# Interface chemistry of a minibinder for a polymer-forming cytoskeletal protein

The target is a polymer-forming cytoskeletal protein with the sequence: MSAAQQHESQGVAYLRRPEQPQEEVPQTARPRGRSPISHLRAMFDRIIDTFATDADGVFYVDHDKHNIRSTFSGDFELEGTIKTRAGALFKGKLNSAGSVIKSEGTVVIDVDAEIAIDIECEMLIVLGKHTGKAKVRGTLVNVGVIKGEYEYGALESLGTIEGTIVQIGE

The starting binder has the sequence: SSESARKKLLKKVFEYAEQVKNSKDKKETKKEKKKELEIEAKENGVSTKFLSKLFERLVKILTQ

All structures and binding outcomes described here are computational predictions, and none has been measured.

## The contact faces of helices 1 and 3

The first candidate combines K11I in binder helix 1 with S47Y in the loop before helix 3, and is predicted to bind worse than the starting design. Isoleucine gives up the lysine's packing against target I48. Tyrosine still lies against target V58, but the backbone hydrogen bond to target G57 disappears. The starting design remains the parent sequence.

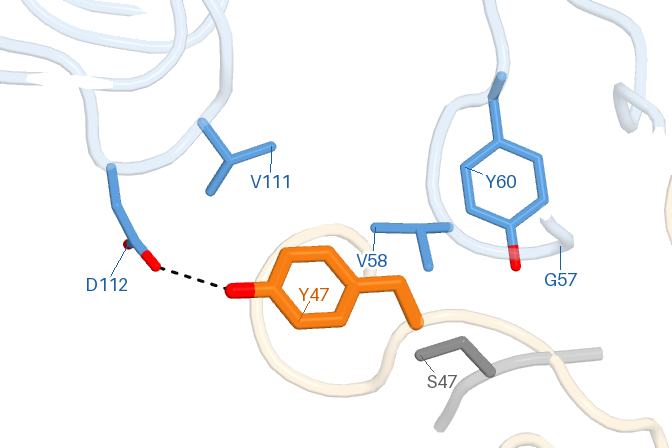
S47Y is shown near target G57, V58 and Y60, with the old side chain gray, the new one orange and target residues blue. Only one of the repeated predictions is pictured each time, with dashes for its possible hydrogen bonds; the discussion ignores those that don't recur across predictions.

E18I with L58W is strongly disfavored by the calculation. In the parent, binder E18 forms a salt bridge with target R41, while L58 in helix 3 meets target F44 and L158. The candidate has no reliably predicted binding geometry, so crowding by the bulky tryptophan is only a possible explanation.

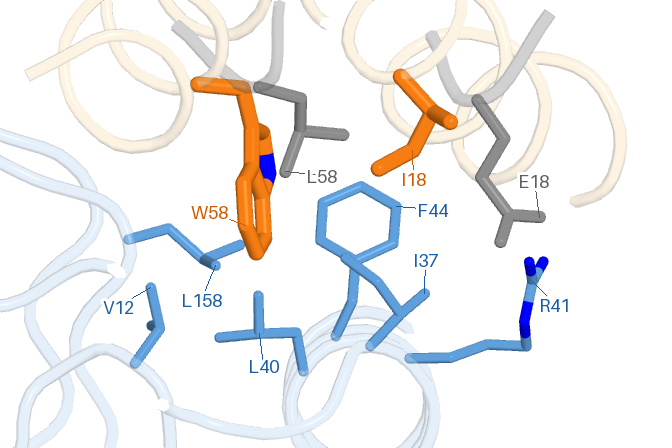
L58W and E18I appear with target I37, L40, R41, F44 and L158.

The pairing of F14L and L58I comes out behind in the prediction. The binder's F14 ring spans I37, L40, R41 and F44 on a helical stretch of the target, and the smaller leucine no longer reaches I37. Isoleucine at position 58 loses target L158, suggesting thinner hydrophobic coverage from both binder helices.

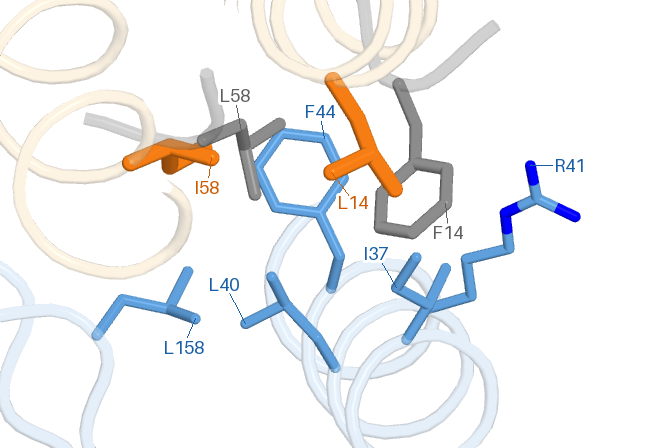
F14L and L58I are drawn beside target I37, L40, R41, F44 and L158.

For E3T with L51Y, the predicted effect is strongly negative. Threonine, near the start of helix 1, loses the glutamate's contact with target A52. Tyrosine in helix 3 still meets target F59, but binder V46 no longer does, perhaps because the larger ring disturbs their shared packing.

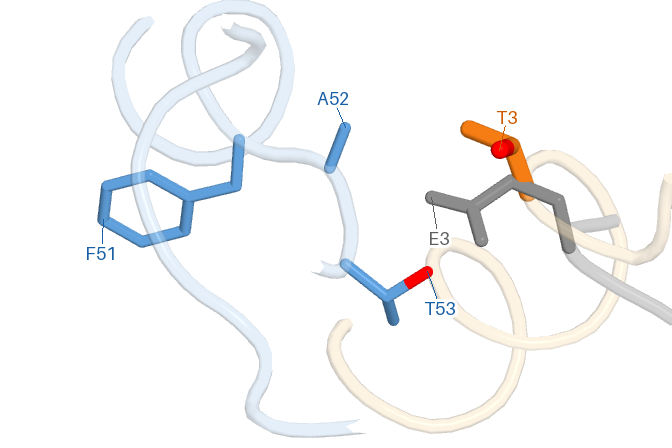
E3T is shown with target F51, A52 and T53.

A candidate carrying E18D and R57D is predicted to bind better. The shorter D18 loses the salt bridge to target R41, and D57 in helix 3 gives up hydrogen bonds to the backbone of target L158 and G159. The binder shifts, bringing its R6 against target D54 and A55, but the contacts do not readily explain the gain. Both mutations enter the parent sequence.

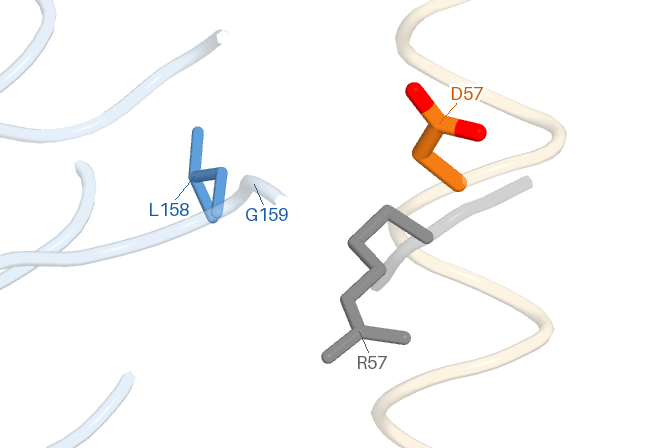
R57D appears beside target L158 and G159.

## The loop and the start of helix 3

S47D together with F50L comes out ahead in the prediction. Binder position 47 moves from target D56 to V58 and recovers its backbone hydrogen bond to target G57. Leucine at position 50 meets target F51 and F59, where phenylalanine lay across G57, V58 and F59. As the binder shifts, its R6 and L10 also reach F59. The smaller side chain may allow a closer fit on these strands, though neither mutation is tested alone. Both are carried forward.

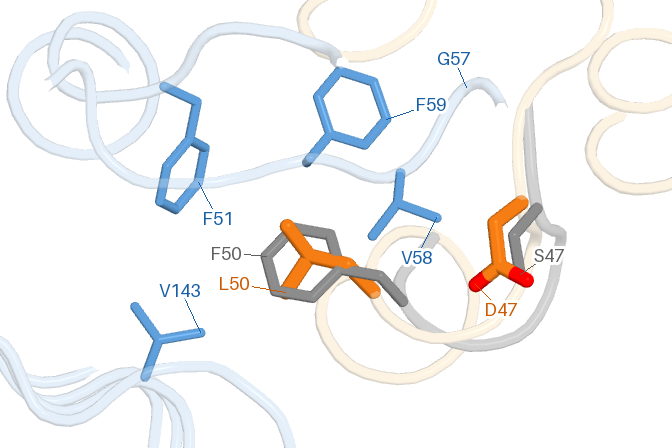
F50L and S47D are shown with target F51, G57, V58 and F59, with the old binder superimposed on the new pose.

## Helix 1 and the hydrophobic surface

K7R with D18V is disfavored by the calculation. Arginine keeps the lysine's hydrogen bond to the backbone of target F51 and adds one to that of I48. Valine only grazes target I37, where aspartate had no stable partner. These added contacts leave the decline unexplained.

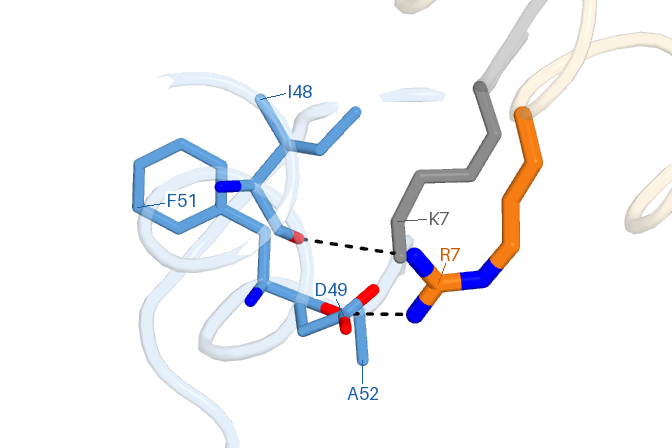
K7R is drawn with target I48, D49, F51 and A52.

Combining F14D with L54F is predicted to be severely damaging. Binder F14 and L54 both rest against target F44 in the parent, and the candidate cannot be placed with confidence. Putting a charge on this largely nonpolar patch is probably costly, and the larger ring at position 54 may add strain.

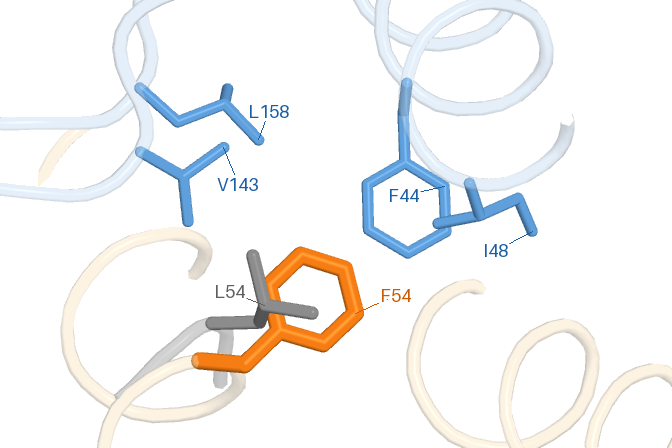
L54F is shown near target F44, I48, V143 and L158, with the candidate overlaid on the parent's pose.

With K7Y and L10M, the binder falls far behind in the prediction. Tyrosine hydrogen-bonds to target D49 in place of the F51 backbone. Methionine retains the leucine's contacts with target I48 and F59 but misses F51. Both positions thus disengage from the same strand residue, a plausible source of the penalty.

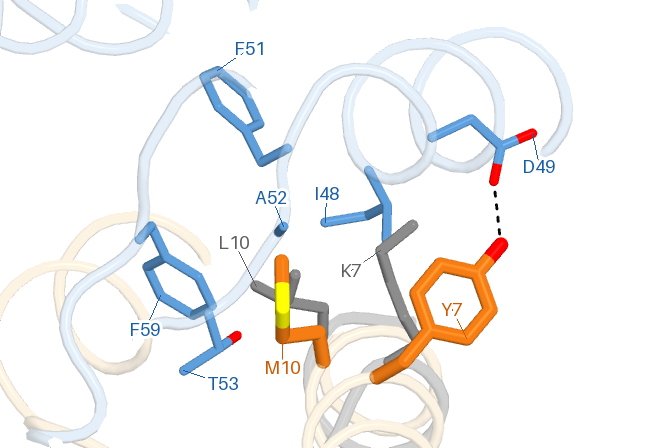
L10M and K7Y appear with target I48, D49, F51 and F59.

At the same positions, K7F and L10I are strongly disfavored by the calculation. No dependable complex emerges. Phenylalanine has no side-chain donor to replace the lysine's bond to target F51, and the β-branched isoleucine may fit poorly among target I48, F51 and F59.

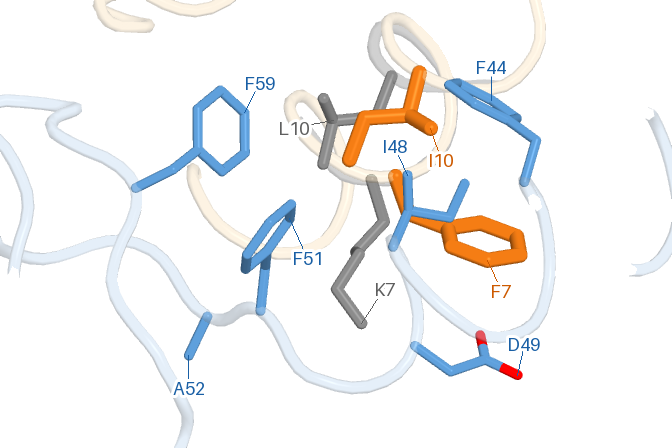
K7F and L10I are overlaid on the parent's pose beside target I48, D49, F51 and F59.

The candidate bearing K7N and F14Y is predicted to bind much worse. Its placement is uncertain, so the new contacts are unknown. Asparagine may be too short to reach the target F51 backbone, while tyrosine may push a hydroxyl into the nonpolar surface around target L40 and F44.

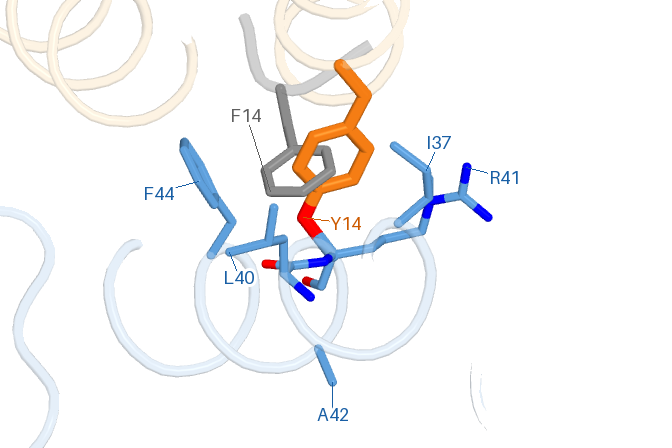
F14Y is shown among target I37, L40, R41 and F44.

L10N with D18E has a large negative predicted effect. The polar asparagine keeps target I48 but loses F51 and F59, and the binder shifts. The restored glutamate merely brushes target I37 without recovering its salt bridge. Lost hydrophobic packing at position 10 seems the likelier cause.

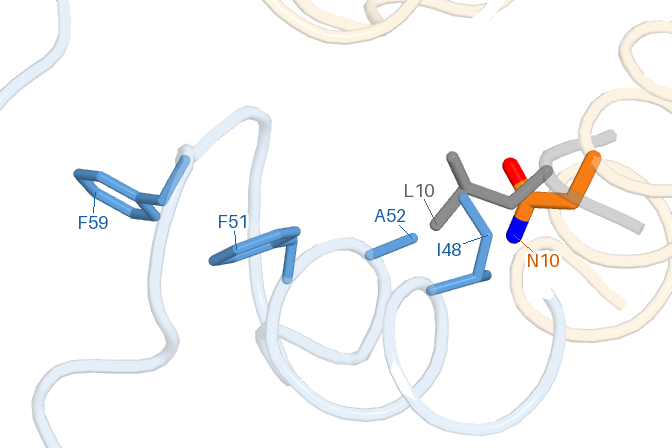
L10N is drawn beside target I48, F51 and F59.

N22Y and L58V together come out far behind in the prediction. Binder position 22, in helix 1, makes no lasting target contact before or after. Valine retains target F44 but not L40, and the displaced binder loses the contact between its L51 and target F59. The reach of leucine may therefore matter at position 58.

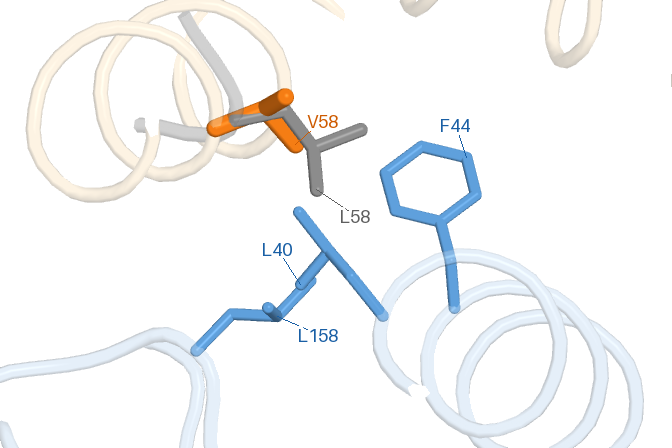
L58V appears with target L40, F44 and L158.

The calculation disfavors E3R with F14W. Arginine keeps the glutamate's hydrogen bond to the backbone of target T53 but loses the one to its side chain. Tryptophan covers the same residues as phenylalanine, yet binder L54 parts from target F44, possibly because the larger ring disturbs neighboring packing.

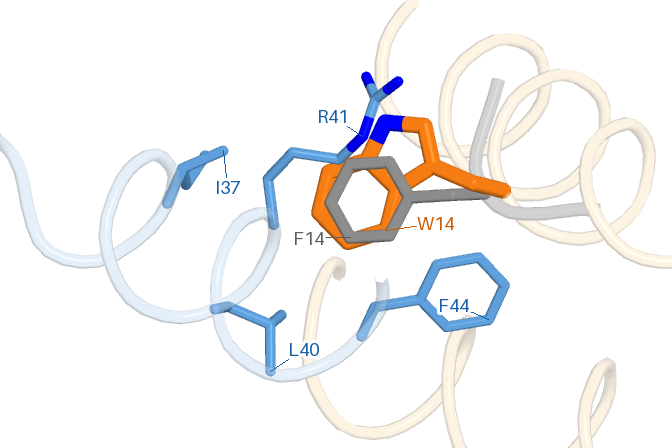
F14W is shown against target I37, L40, R41 and F44.

## The rim of the interface

G45N with K53L is predicted to be advantageous. Loop position 45 remains in only glancing contact with target D56 and G57. In helix 3, the lysine's hydrogen bond to the backbone of target V143 gives way to leucine packing against that valine. This nonpolar match may explain the gain, although a contribution from asparagine cannot be excluded. Both mutations join the parent sequence.

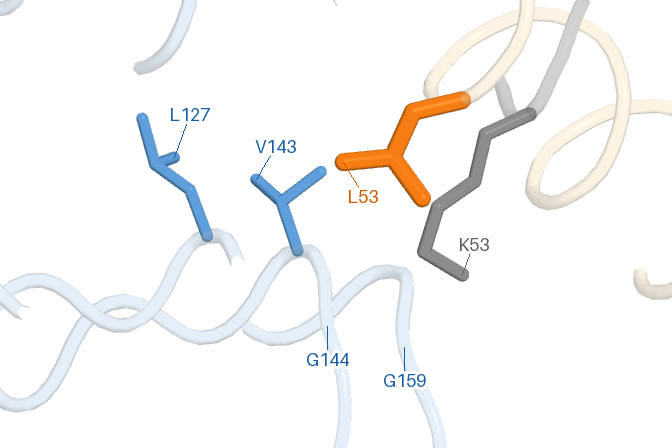
K53L is drawn with target L127, V143, G144 and G159.

K11R and K60R are predicted to be tolerated, with essentially no change. Arginine at position 11 lies against target I48 as lysine does, consistent with their similar aliphatic stems. Position 60 exchanges a marginal contact with target T160 for a hydrogen bond to the L158 backbone, without evident benefit. Neither mutation is retained.

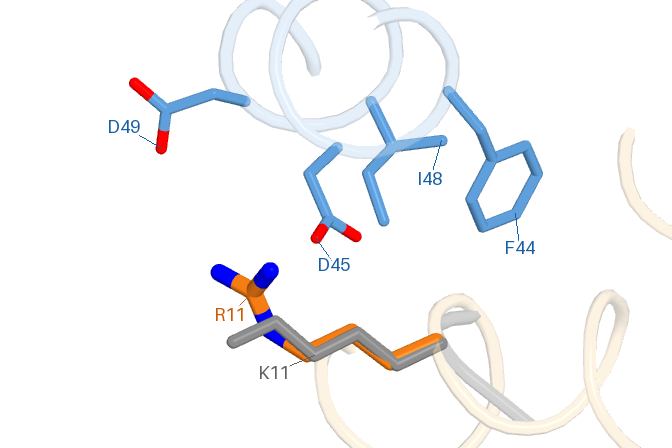
K11R appears near target F44, D45, I48 and D49.

## Side chains facing the target strands

Introducing L9F and L10F gives a candidate predicted to bind far worse. Binder position 9 has no persistent target partner in either form. Phenylalanine at position 10 loses target F51, and the hydrogen bonds from binder E3 and K7 to target T53 and F51 disappear. The ring may be too large to let helix 1 settle against the strand.

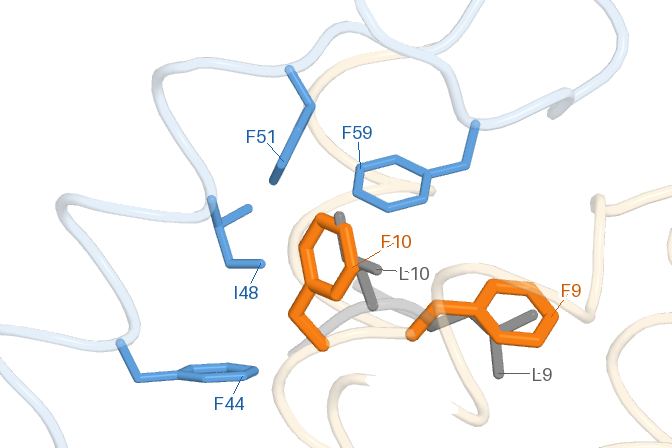
L10F and L9F are shown with target F44, I48, F51 and F59.

For K7R with L51V, the predicted effect is negative. Here arginine forms a salt bridge with target D49 instead of bonding to the F51 backbone, and the shorter valine loses target F59. Binder E3 also releases target T53. The new charge pair apparently fails to offset these losses.

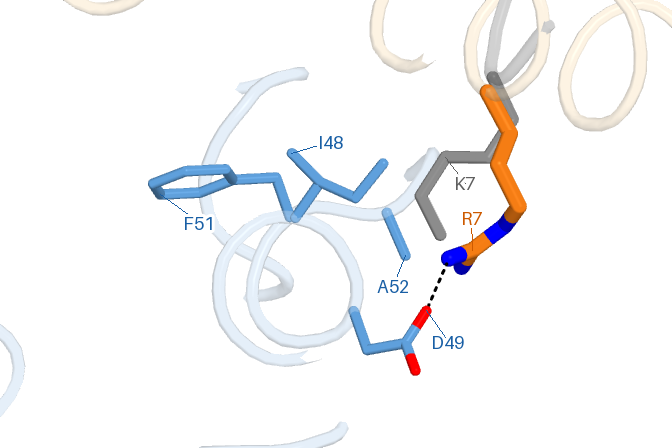
K7R is shown beside target I48, D49, F51 and A52.

F14E combined with L50N is predicted to be highly damaging. In the parent, binder F14 covers the target's helical patch and L50 meets target F51 and F59. The calculation finds no trustworthy arrangement for the candidate, plausibly because both hydrophobic surfaces now face polar side chains.

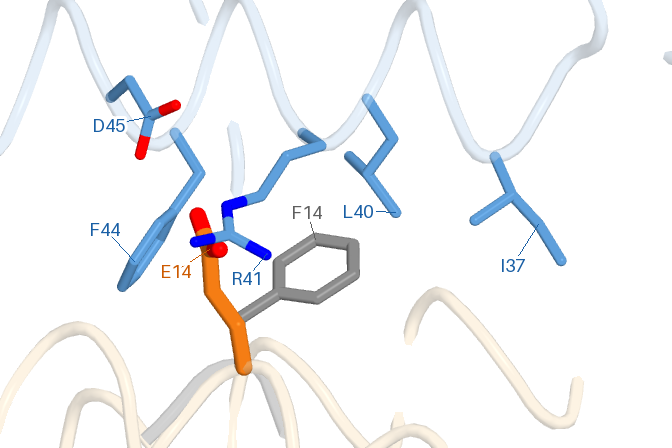
F14E is overlaid on the parent's pose near target I37, L40, R41 and F44.

## The interface as a whole

The best design carries E18D, G45N, S47D, F50L, K53L and R57D. It is predicted to bind far better than the starting design, and its interface is modelled with confidence.

Its sequence is: SSESARKKLLKKVFEYADQVKNSKDKKETKKEKKKELEIEAKENNVDTKLLSLLFEDLVKILTQ

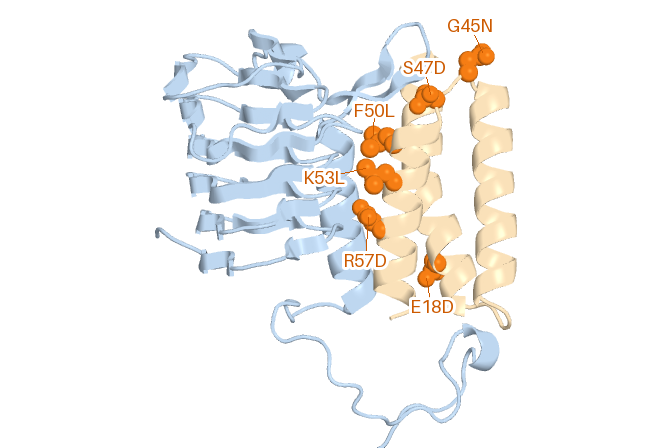
The whole final complex shows the target in pale blue and the binder in pale orange, with side chains that differ from the start as orange spheres.

The predictions favor a binder that covers both the target's helical patch (I37, L40, F44 and I48) and its strand surface (F51, F59 and V143) with closely fitted nonpolar side chains. Because the mutations come in pairs, preferences at single positions remain inferences. In helix 1, the favored anchors are leucine at position 10 and phenylalanine at 14, since every candidate replacing either falls behind, even with conservative substitutions. In helix 3, the favored pattern is leucine at 50 and 51 against target F59, at 53 and 54 against target V143, and at 58 against target L40 and F44.

Around this core, the predictions favor polar residues that engage the strands. Binder E3 hydrogen-bonds to target T53, K7 to the backbone of target F51, and the backbone of D47 to that of target G57. A long lysine or arginine suits binder position 11, beside target I48. Aspartates are accommodated at binder positions 18 and 57, where the original salt bridge and hydrogen bonds appear dispensable.

The calculations argue against polar or charged replacements at binder positions 10, 14 and 50, and against enlarging, shortening or rebranching the side chains at 10, 14, 51 and 58. An added hydrogen bond or salt bridge does not by itself signal better predicted binding, and this target appears to respond chiefly to the shape of the hydrophobic face presented to it.